# Reading mutations in a minibinder for a Marinitoga FlgN family protein

The starting design is an 80-residue minibinder with three helices. It lays its second helix along a largely hydrophobic, helical surface of the target, a FlgN family protein from Marinitoga, while its first and third helices add contacts on either side.

Target sequence: MPDINIKQIIHEELNILVDLFYFMEKLKNGILNNEDVKSLNYHLSKISEKSLELSKLEKQRIRIFEETSKMYNLKNTLNAFIDFFSKTDREVSDELKKMSEILLDISSTNETLKELLKTKLEYNDILIKLYKEPNNIPVYNKNGGYKNLIPNSGANWQG

Starting design: VTLEELLELVDKAFEELDEDDDDDDDDDDDYENFELSKIIAKAALIAAAIVLHWLELFNGDDGDAEEEYKEEIKEMKKEL

Here is the predicted structure of the unmutated complex.
């Protein structure tokens, strides 16, 4: 029979990962909805808090998995533990599967965050080039479109 | 290496960015865009540390997650 302590630890780690994913999604959506920096910083602070909570549990889980691996002659791998617990404590096995799924979800949201960062940095670089080399600004307003953004050609941005 | 140690590397890297910051941060648009980029980068590095460290530890690999993570930090700092 699996130890009740391992069940509690796995349950707590799963809950922390779910909360971490929640705040990563809040950060992603906050960026997409142009929330202010204060709100986005709050989401980041929660992500940091959950990551520290997770790190405190990791040593206990690693020890228990090593002991379980030795006791039952298992490979110390996620799939081996999922299979072992599917026969001895289905709830733990199911939560380990969900941990794998939530880690993939976290990774996917993180890839989106990296893309959002890259887009922001590229946009800033384009703006810097446009301000540094004004003769190279594409003429989007030949047909009367955005040319109205510069209604006074000599002084509109000086003050 | 522990997840806490990886997270401390992120904090150290962003302390270095803040120390290099000009005192002329009164431009609202530039300030908010740079702070936004730092928020995104830090969250991404925290998530990367968790995914890398967990997958390595969960699979029983004593590999050097710290070195892989340091490369991720270096890439983020270059983008900032």
């Amino acid at each position: 029979m699996p130890d009740i302590n391992i069940k509690q630890i796995i349950h707590e780690e799963l809950n922390i990962l779910v909360d971490l994913f929640y705040f990563m999604e809040k950060l992603k959506n906050g960026i997409l909805n142009n929330e202010d920096v204060k709100s986005l910083n709050y989401h980041l602070s929660k992500i940091s808090e959950k990551s520290l909570e997770l790190s405190k549990l990791e040593k206990q889980r690693i020890r228990i998995f090593e002991e379980t691996s030795k006791m039952y002659n298992l490979k110390n791998t996620l799939n081996a533990f999922i299979d072992f617990f599917s026969k001895t404590d289905r709830e733990v096995s199911d939560e380990l599967k969900k941990m794998s799924e939530i880690l993939l979800d976290i990774s996917s949201t993180n890839e989106t965050l990296k893309e959002l960062l890259k887009t922001k940095l590229e946009y800033n670089d384009i703006l810097i080039k446009l301000y540094k080399e004004p003769n190279n600004i594409p003429v989007y307003n030949k047909n009367g479109g955005y040319k109205n953004l510069i209604p006074n050609s000599g002084a509109n941005w000086q003050g | 290496v522990t997840l806490e140690e990886l997270l401390e590397l992120v904090d150290k890297a962003f302390e270095e960015l803040d120390e290099d910051d000009d005192d002329d941060d009164d431009d609202d648009d530039d300030y908010e865009n740079f702070e936004l980029s730092k928020i995104i980068a830090k969250a991404a590095l925290i998530a990367a540390a968790i995914v890398l460290h967990w997958l390595e530890l969960f699979n029983g690999d004593d590999g050097d997650a710290e070195e892989e993570y340091k490369e991720e930090i270096k890439e983020m700092k270059k983008e900032l």

On the binder's second helix, I39 and I40 meet target residues including L27, I31, L44 and L117. Further along, A47 rests against target M24, I50 against target L20 and L54, and W54 against target M99 and L103. Binder H53 forms a hydrogen bond with target E58, and binder E72 forms a salt bridge with target K114.

All structures and binding outcomes here come from computer prediction, and none is measured. Mutations are always in the binder. Each variant is built on and compared with the parent sequence, meaning the best design so far.

## L7→Y / I46→L

What follows from a tyrosine in the first helix and a leucine in the second?

Result: The pair is predicted to be harmful. Y7 gains a hydrogen bond to the backbone of target S51 and trades contact with target L52 for S55. L46 keeps target S48 but lets go of I47, and binder I50 loses target L20. The new bond may not repay the lost hydrophobic packing, though neither mutation can be singled out.

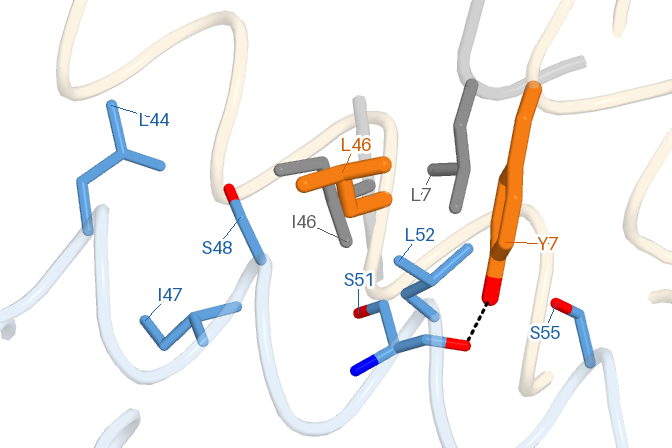
I46→L and L7→Y near target I47, S48, S51 and L52, with old side chains in gray, new ones in orange and target residues in blue. The close-ups each come from a single predicted structure, whose polar contacts are dashed; only those that persist from model to model count as bonds in the text.

## L3→F / E4→K / E32→P / N59→R

How does the binder respond to an aromatic ring, two positive charges and a proline?

Result: This combination is predicted to be harmful. F3 retains leucine's partners, target L54 and S55, and adds S51, while both F3 and K4 form backbone hydrogen bonds involving target E58. However, P32 only grazes target V37, which glutamate rested against, and R59 hardly reaches target T77. Binder I46 and I50 lose target S48 and S51, so the gains may come at the central helix's expense.

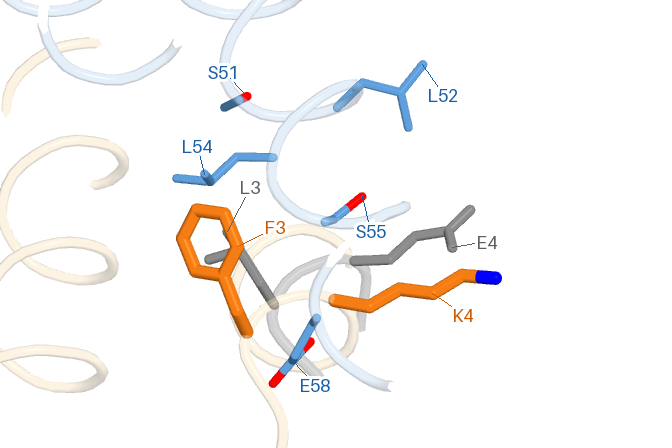
L3→F and E4→K beside target S51, L54, S55 and E58.

## S37→A

Does removing a hydroxyl group from the second helix matter?

Result: The mutation is predicted to be helpful, and the variant becomes the parent sequence. Serine only brushes target L117, K120 and L121, and alanine brushes just the leucines, so contacts do not explain the gain. Alanine favors helices more than serine does and may better suit these nonpolar neighbors.

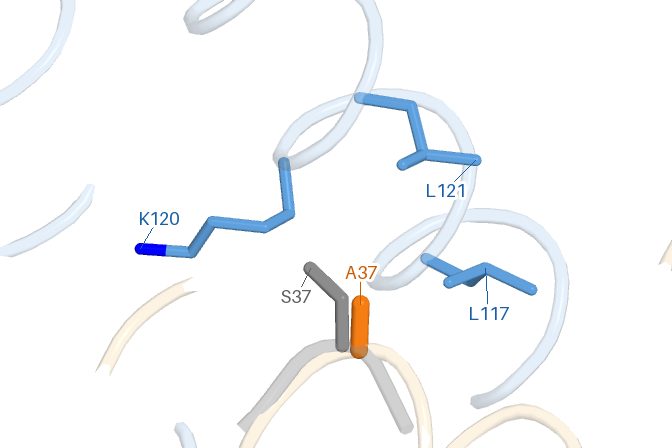
S37→A near target L117, K120 and L121.

## A47→V / E72→F

What happens when the second and third helices each become more hydrophobic?

Result: Together these mutations are predicted to be harmful. V47 touches target M24 and N110, just as alanine does. F72 leans on target K114 but cannot keep glutamate's salt bridge, and binder I50 loses target L20. The missing charge pair or crowding by the branched valine could each be responsible.

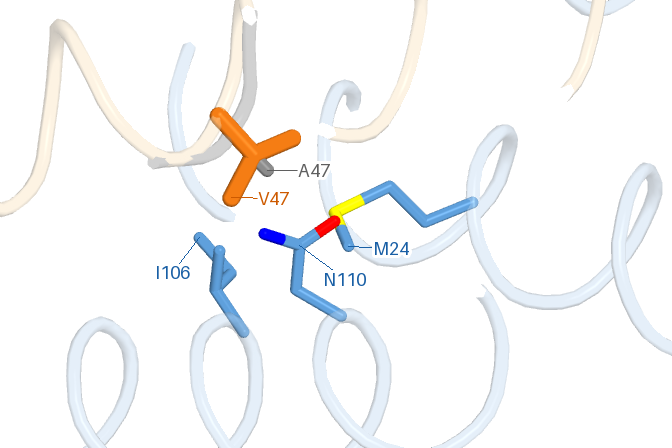
A47→V among target M24, I106 and N110.

## N33→A / L36→E / K42→H / F58→M

How do these substitutions, spread along the second helix, fare together?

Result: The set is predicted to be helpful and is carried into the parent sequence. Where leucine simply lies against target K120, E36 adds a salt bridge to it and also reaches target L40. H42 preserves contact with target L44, M58 keeps target L78 but gives up S100, and position 33 still has no lasting partner. The new charge pair is a plausible contributor, but its share is not isolated.

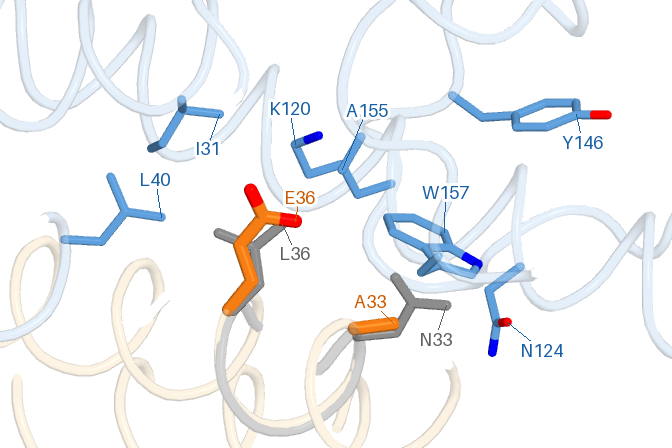
L36→E and N33→A with target residues including I31, L40, K120 and N124.

## D29→F / H53→E

What comes of removing an acid at one end of the second helix and adding one near the other?

Result: The variant is predicted to be harmful. Position 29 makes no regular target contact with either side chain. H53 hydrogen bonds to target E58, whereas E53 puts a negative charge beside that same glutamate. Repulsion in place of a hydrogen bond is the likeliest explanation.

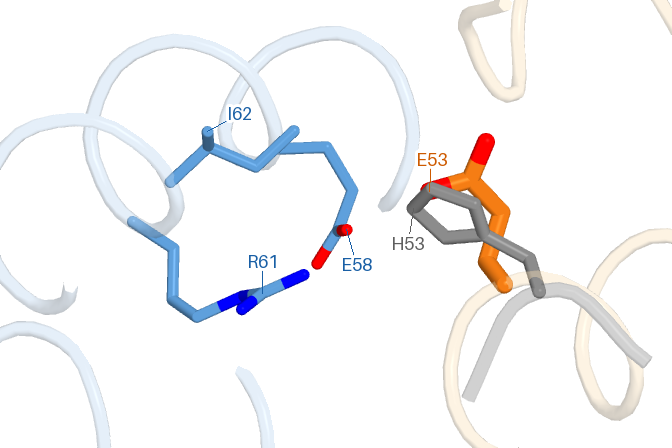
H53→E near target E58, R61 and I62.

## L3→K / E79→A

What is the effect of a lysine near the binder's N-terminus and an alanine near its C-terminus?

Result: The pair is predicted to be very harmful. K3 forms a salt bridge with target E58 but abandons leucine's packing against target L54 and S55, and binder L7 loses target S51. Position 79 has only faint contacts before and after. This suggests that the first helix needs its packing more than a new charge pair.

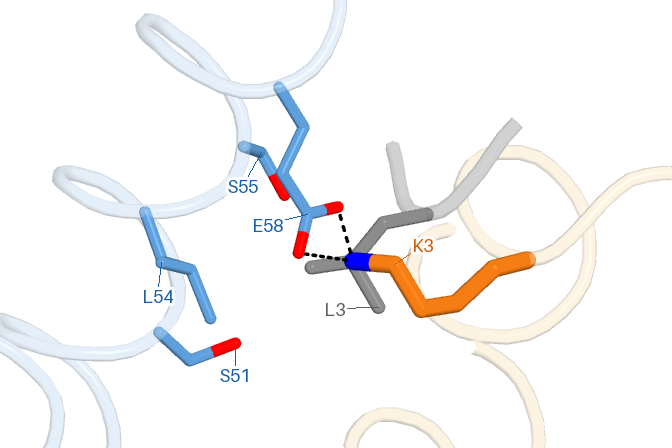
L3→K beside target S51, L54, S55 and E58.

## L3→Q

How does an uncharged polar side chain do at position 3?

Result: Glutamine is predicted to be harmful. It replaces the packing against target L54 and S55 with hydrogen bonds involving target S51, S55 and E58. Nearby, binder E4 loses a salt bridge to target K59, and binder H53 switches its hydrogen bond from target E58 to R61. Polar groups must shed water to bond at an interface, so these bonds may be worth less than leucine's nonpolar contact.

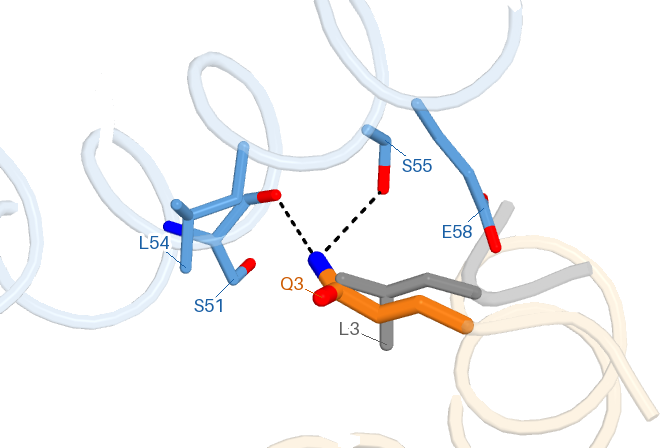
L3→Q with target S51, L54, S55 and E58.

## E79→A

What does the C-terminal alanine do on its own?

Result: It is predicted to be harmless, with no clear benefit, and the parent sequence is unchanged. Glutamate skims target K118 and L121, and alanine skims only L121, so there is little to lose. This points to L3→K as the main source of harm when the two are combined.

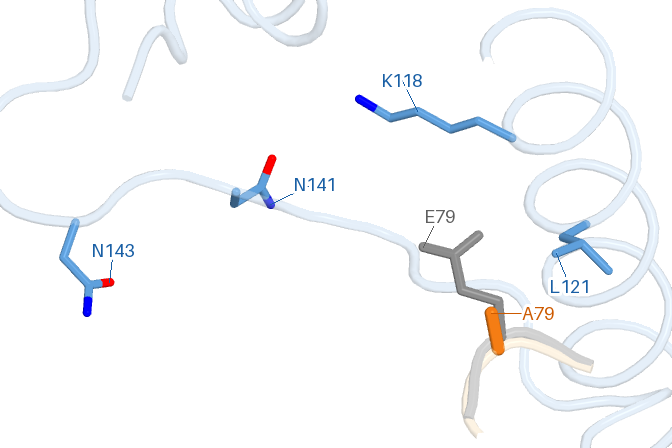
E79→A near target K118 and L121.

## L7→Q / D29→E / I50→E / E75→D

What if two hydrophobic residues turn polar while two acids change length?

Result: These mutations are predicted to be very harmful, and the binder can no longer be placed reliably on the target. In the parent sequence, L7 meets target S51 and I50 meets target S51 and L54, while D29 and E75 have no consistent partners. Burying a charge at position 50 is a reasonable suspect, though L7→Q may contribute too.

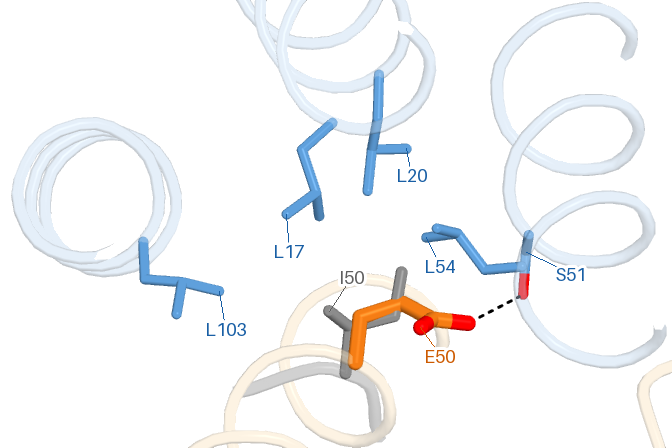
I50→E among target L17, L20, S51, L54 and L103.

## L3→Y

How does a larger, aromatic side chain do alone at position 3?

Result: Tyrosine is predicted to be very harmful. It keeps leucine's contacts with target L54 and S55 and adds E58, while binder A44 loses target K114. These changes do not explain so large a drop. Taken with the earlier variants, the outcome suggests that this site prefers leucine's size and shape as well as its nonpolar character.

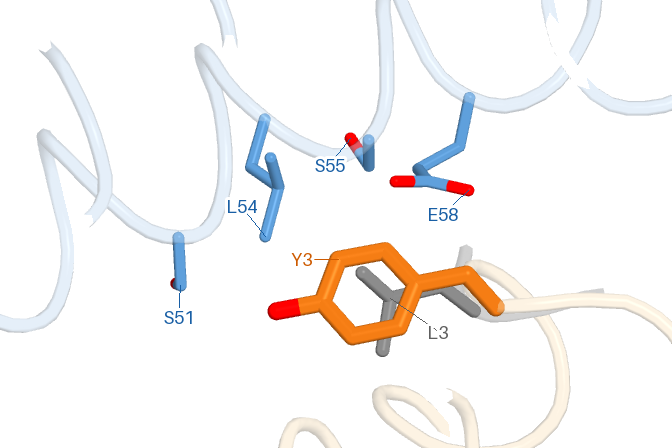
L3→Y next to target S51, L54, S55 and E58.

## A44→I / E79→L

What do branched hydrophobic side chains do at these positions in the second and third helices?

Result: The pair is predicted to be helpful, giving a new parent sequence. I44 keeps alanine's backbone hydrogen bond to target N110 and its contact with K114, and extends to L113 and L117. L79 settles against target L117 and L121, where glutamate has little hold. Both appear to cover the same leucine-rich patch. Since E79→A makes no difference, removing the acid is unlikely to be the whole story, but either new side chain could drive the gain.

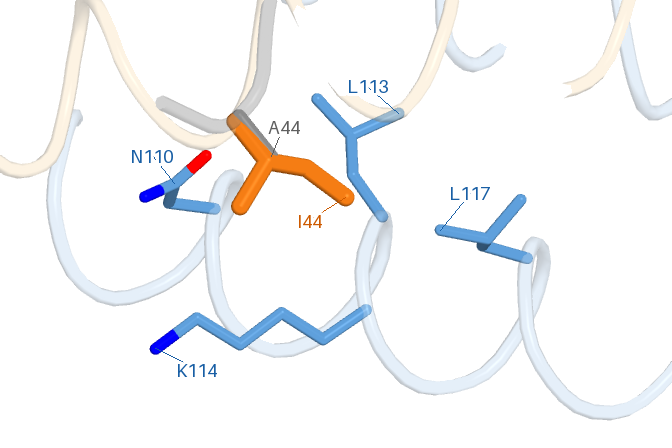
A44→I beside target N110, L113, K114 and L117.

## I46→Y / G60→Q

What follows from enlarging a second-helix residue and a loop glycine?

Result: The variant is predicted to be harmful. Y46 retains target I47 and S48, adds L44 and hydrogen bonds to S48. Q60 rests on target N76, which glycine only grazes. Meanwhile, binder I40 loses target K120 and binder I50 loses target L20. The ring may nudge the helix out of place, or the loop may need glycine's flexibility.

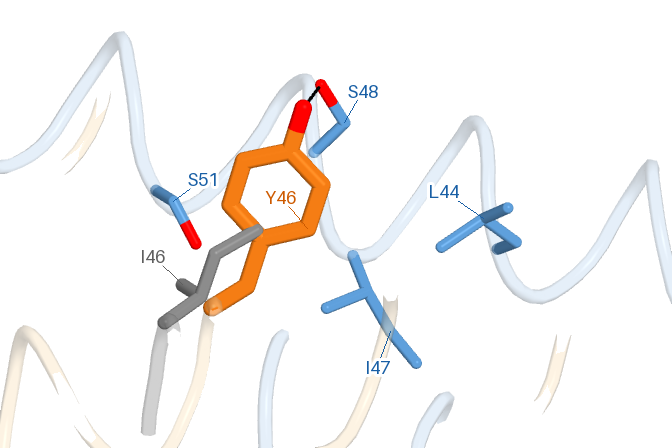
I46→Y with target L44, I47, S48 and S51.

## L3→D / E4→L / I44→E / L57→Q

What happens when three hydrophobic residues become polar and a glutamate becomes leucine?

Result: The combination is predicted to be very harmful, leaving no dependable binding arrangement. In the parent sequence, L3 covers target L54, I44 covers target L113 and L117, and L57 covers target F65 and L78. E4 pairs with target K59. Every one of these sites loses its matching chemistry, so the blame cannot be divided.

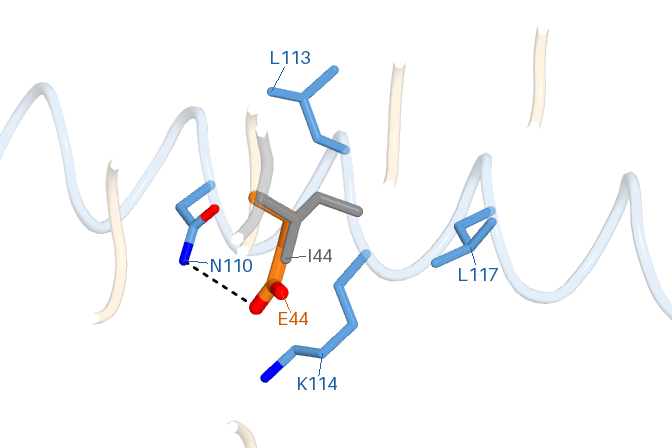
I44→E near target N110, L113, K114 and L117.

## A43→Q / E72→T

How do glutamine in the second helix and threonine in the third affect the design?

Result: They are predicted to be very harmful, and the binder's position becomes uncertain. In the parent sequence, A43 lightly touches target L27, L44, I47 and N110, and E72 now only brushes target K114. Light contact need not mean spare room: A43 faces a mostly nonpolar hollow that may not accept a long polar side chain. The threonine's role remains unresolved.

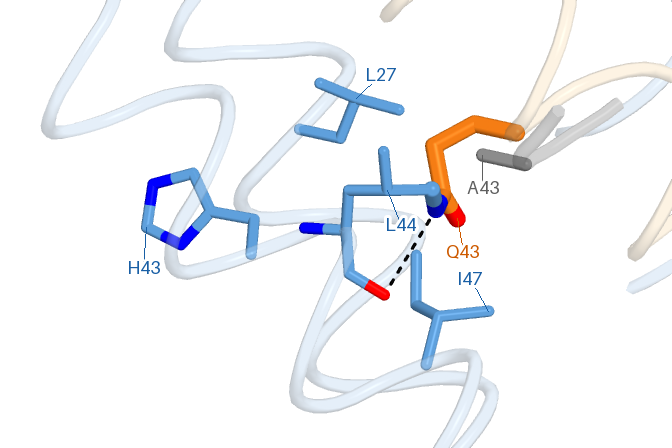
A43→Q among target L27, H43, L44 and I47.

## D20→A / D30→E

What comes of changing two aspartates in the binder's acidic stretch?

Result: The pair is predicted to be harmless but no better, and is not kept. Position 20 stays clear of the target, and E30 just reaches target I128, where aspartate has no stable contact. Both seem to lie outside the main interface.

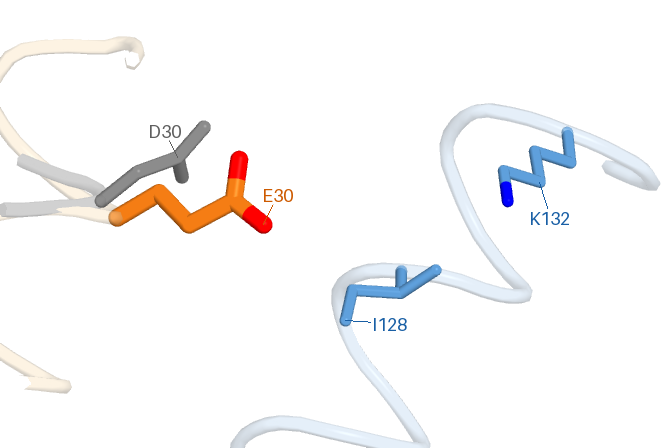
D30→E near target I128 and K132.

## D29→F

What does phenylalanine at position 29 do by itself?

Result: This mutation is predicted to be harmless, and the parent sequence stays as it is. F29 finds target Y131, which aspartate does not engage, yet this peripheral contact brings no clear gain. Although the parent sequence has changed since D29→F / H53→E, this supports H53→E as the harmful member of that pair.

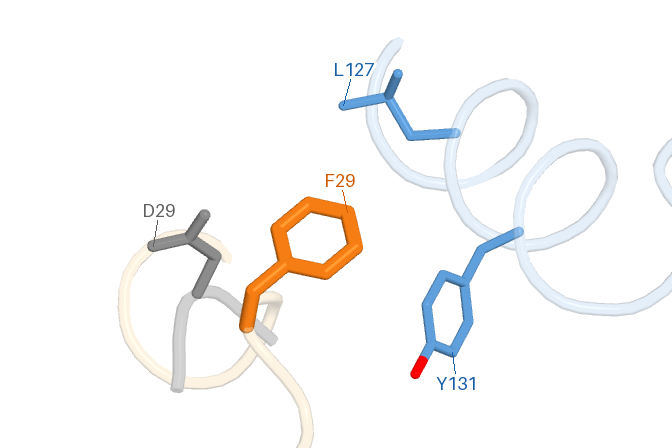
D29→F beside target L127 and Y131.

## N59→E

Does a negative charge at the end of the second helix make a difference?

Result: Glutamate is predicted to be harmful. Asparagine grazes target T77, and glutamate makes no persistent contact, a change too small to explain the outcome. Asparagine often helps terminate a helix, so the cost may lie in the binder's local shape.

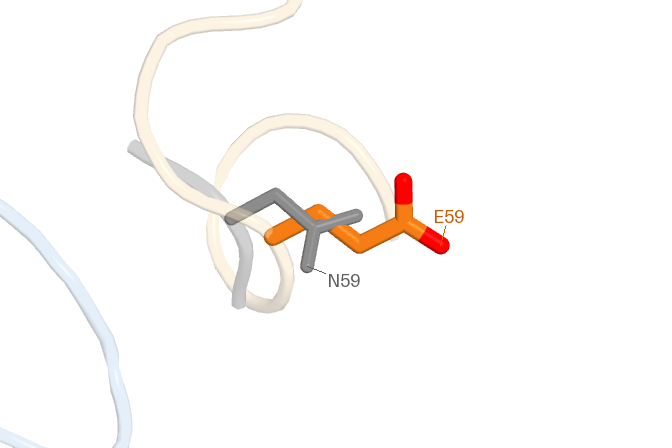
N59→E, with no target residue close enough to be drawn.

## L7→Y / A41→W / H42→I / A47→H

How does the binder fare with three new rings and an isoleucine in place of a histidine?

Result: The set is predicted to be very harmful. W41 presses on target L117, which alanine only skims, I42 keeps target L44, and H47 adds target I106 to M24 and N110. But Y7 loosens leucine's hold on target S51 and the whole binder shifts, with I50 losing target L20 and S51. Added bulk probably displaces the central helix, though no single mutation can be blamed.

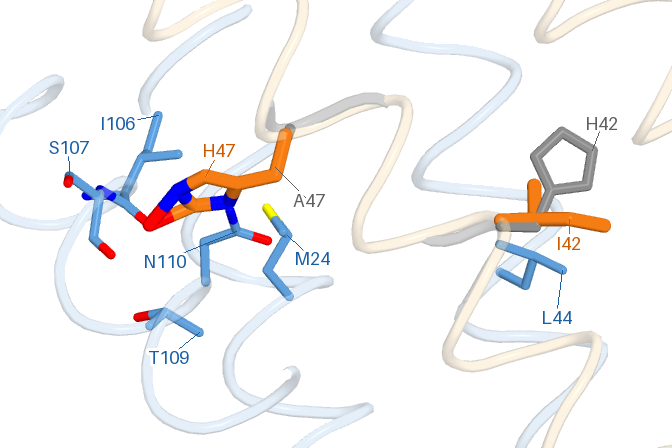
A47→H and H42→I with target M24, L44, I106 and N110.

## The resulting design

The best design carries N33→A / L36→E / S37→A / K42→H / A44→I / F58→M / E79→L. It is predicted to bind far better than the starting design, and its interface is modelled with confidence.

Final design: VTLEELLELVDKAFEELDEDDDDDDDDDDDYEAFEEAKIIAHAILIAAAIVLHWLELMNGDDGDAEEEYKEEIKEMKKLL

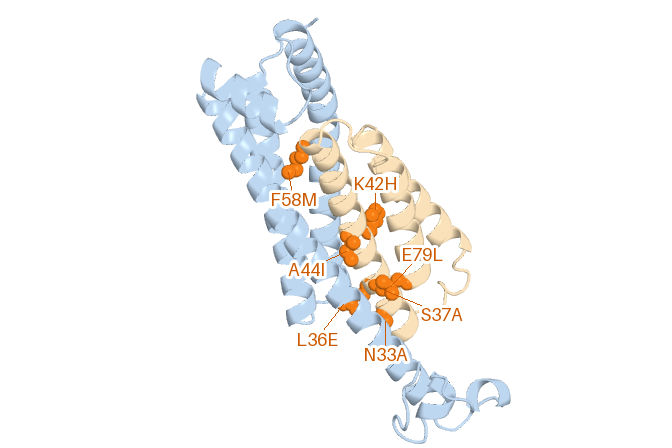
The whole final complex, with the target in pale blue, the binder in pale orange and side chains that differ from the start as orange spheres.

## What this target wants from a binder

The predictions favor a long helix with a well-fitted hydrophobic face. Binder I39, I40, I46, I50, W54 and L57 carry much of this interface, from target I31 and L44 through L20 and L54 to F65 and L78. Aliphatic side chains at binder 44 and 79, tested together, suit the patch formed by target L113, L117 and L121. On the first helix, leucine is preferred over everything tried at position 3, and variants replacing L7 also fare worse.

Alanine is favored at binder 37. Small residues also look safest at 43 and 47, although that evidence comes from combined mutations. The favored polar residues complement their neighbors: binder E36 with target K120, binder E4 with target K59, and binder H53 with target E58. Asparagine is preferred to glutamate at binder 59, while the changes tried at 20, 29 and 30 offer little.

The predictions argue against charges in the hydrophobic face, an acid beside target E58, and hydrogen bonds or salt bridges gained at the cost of nonpolar packing. They also disfavor extra bulk that adds local contacts while unseating the central helix, often seen as binder I50 parting from target L20.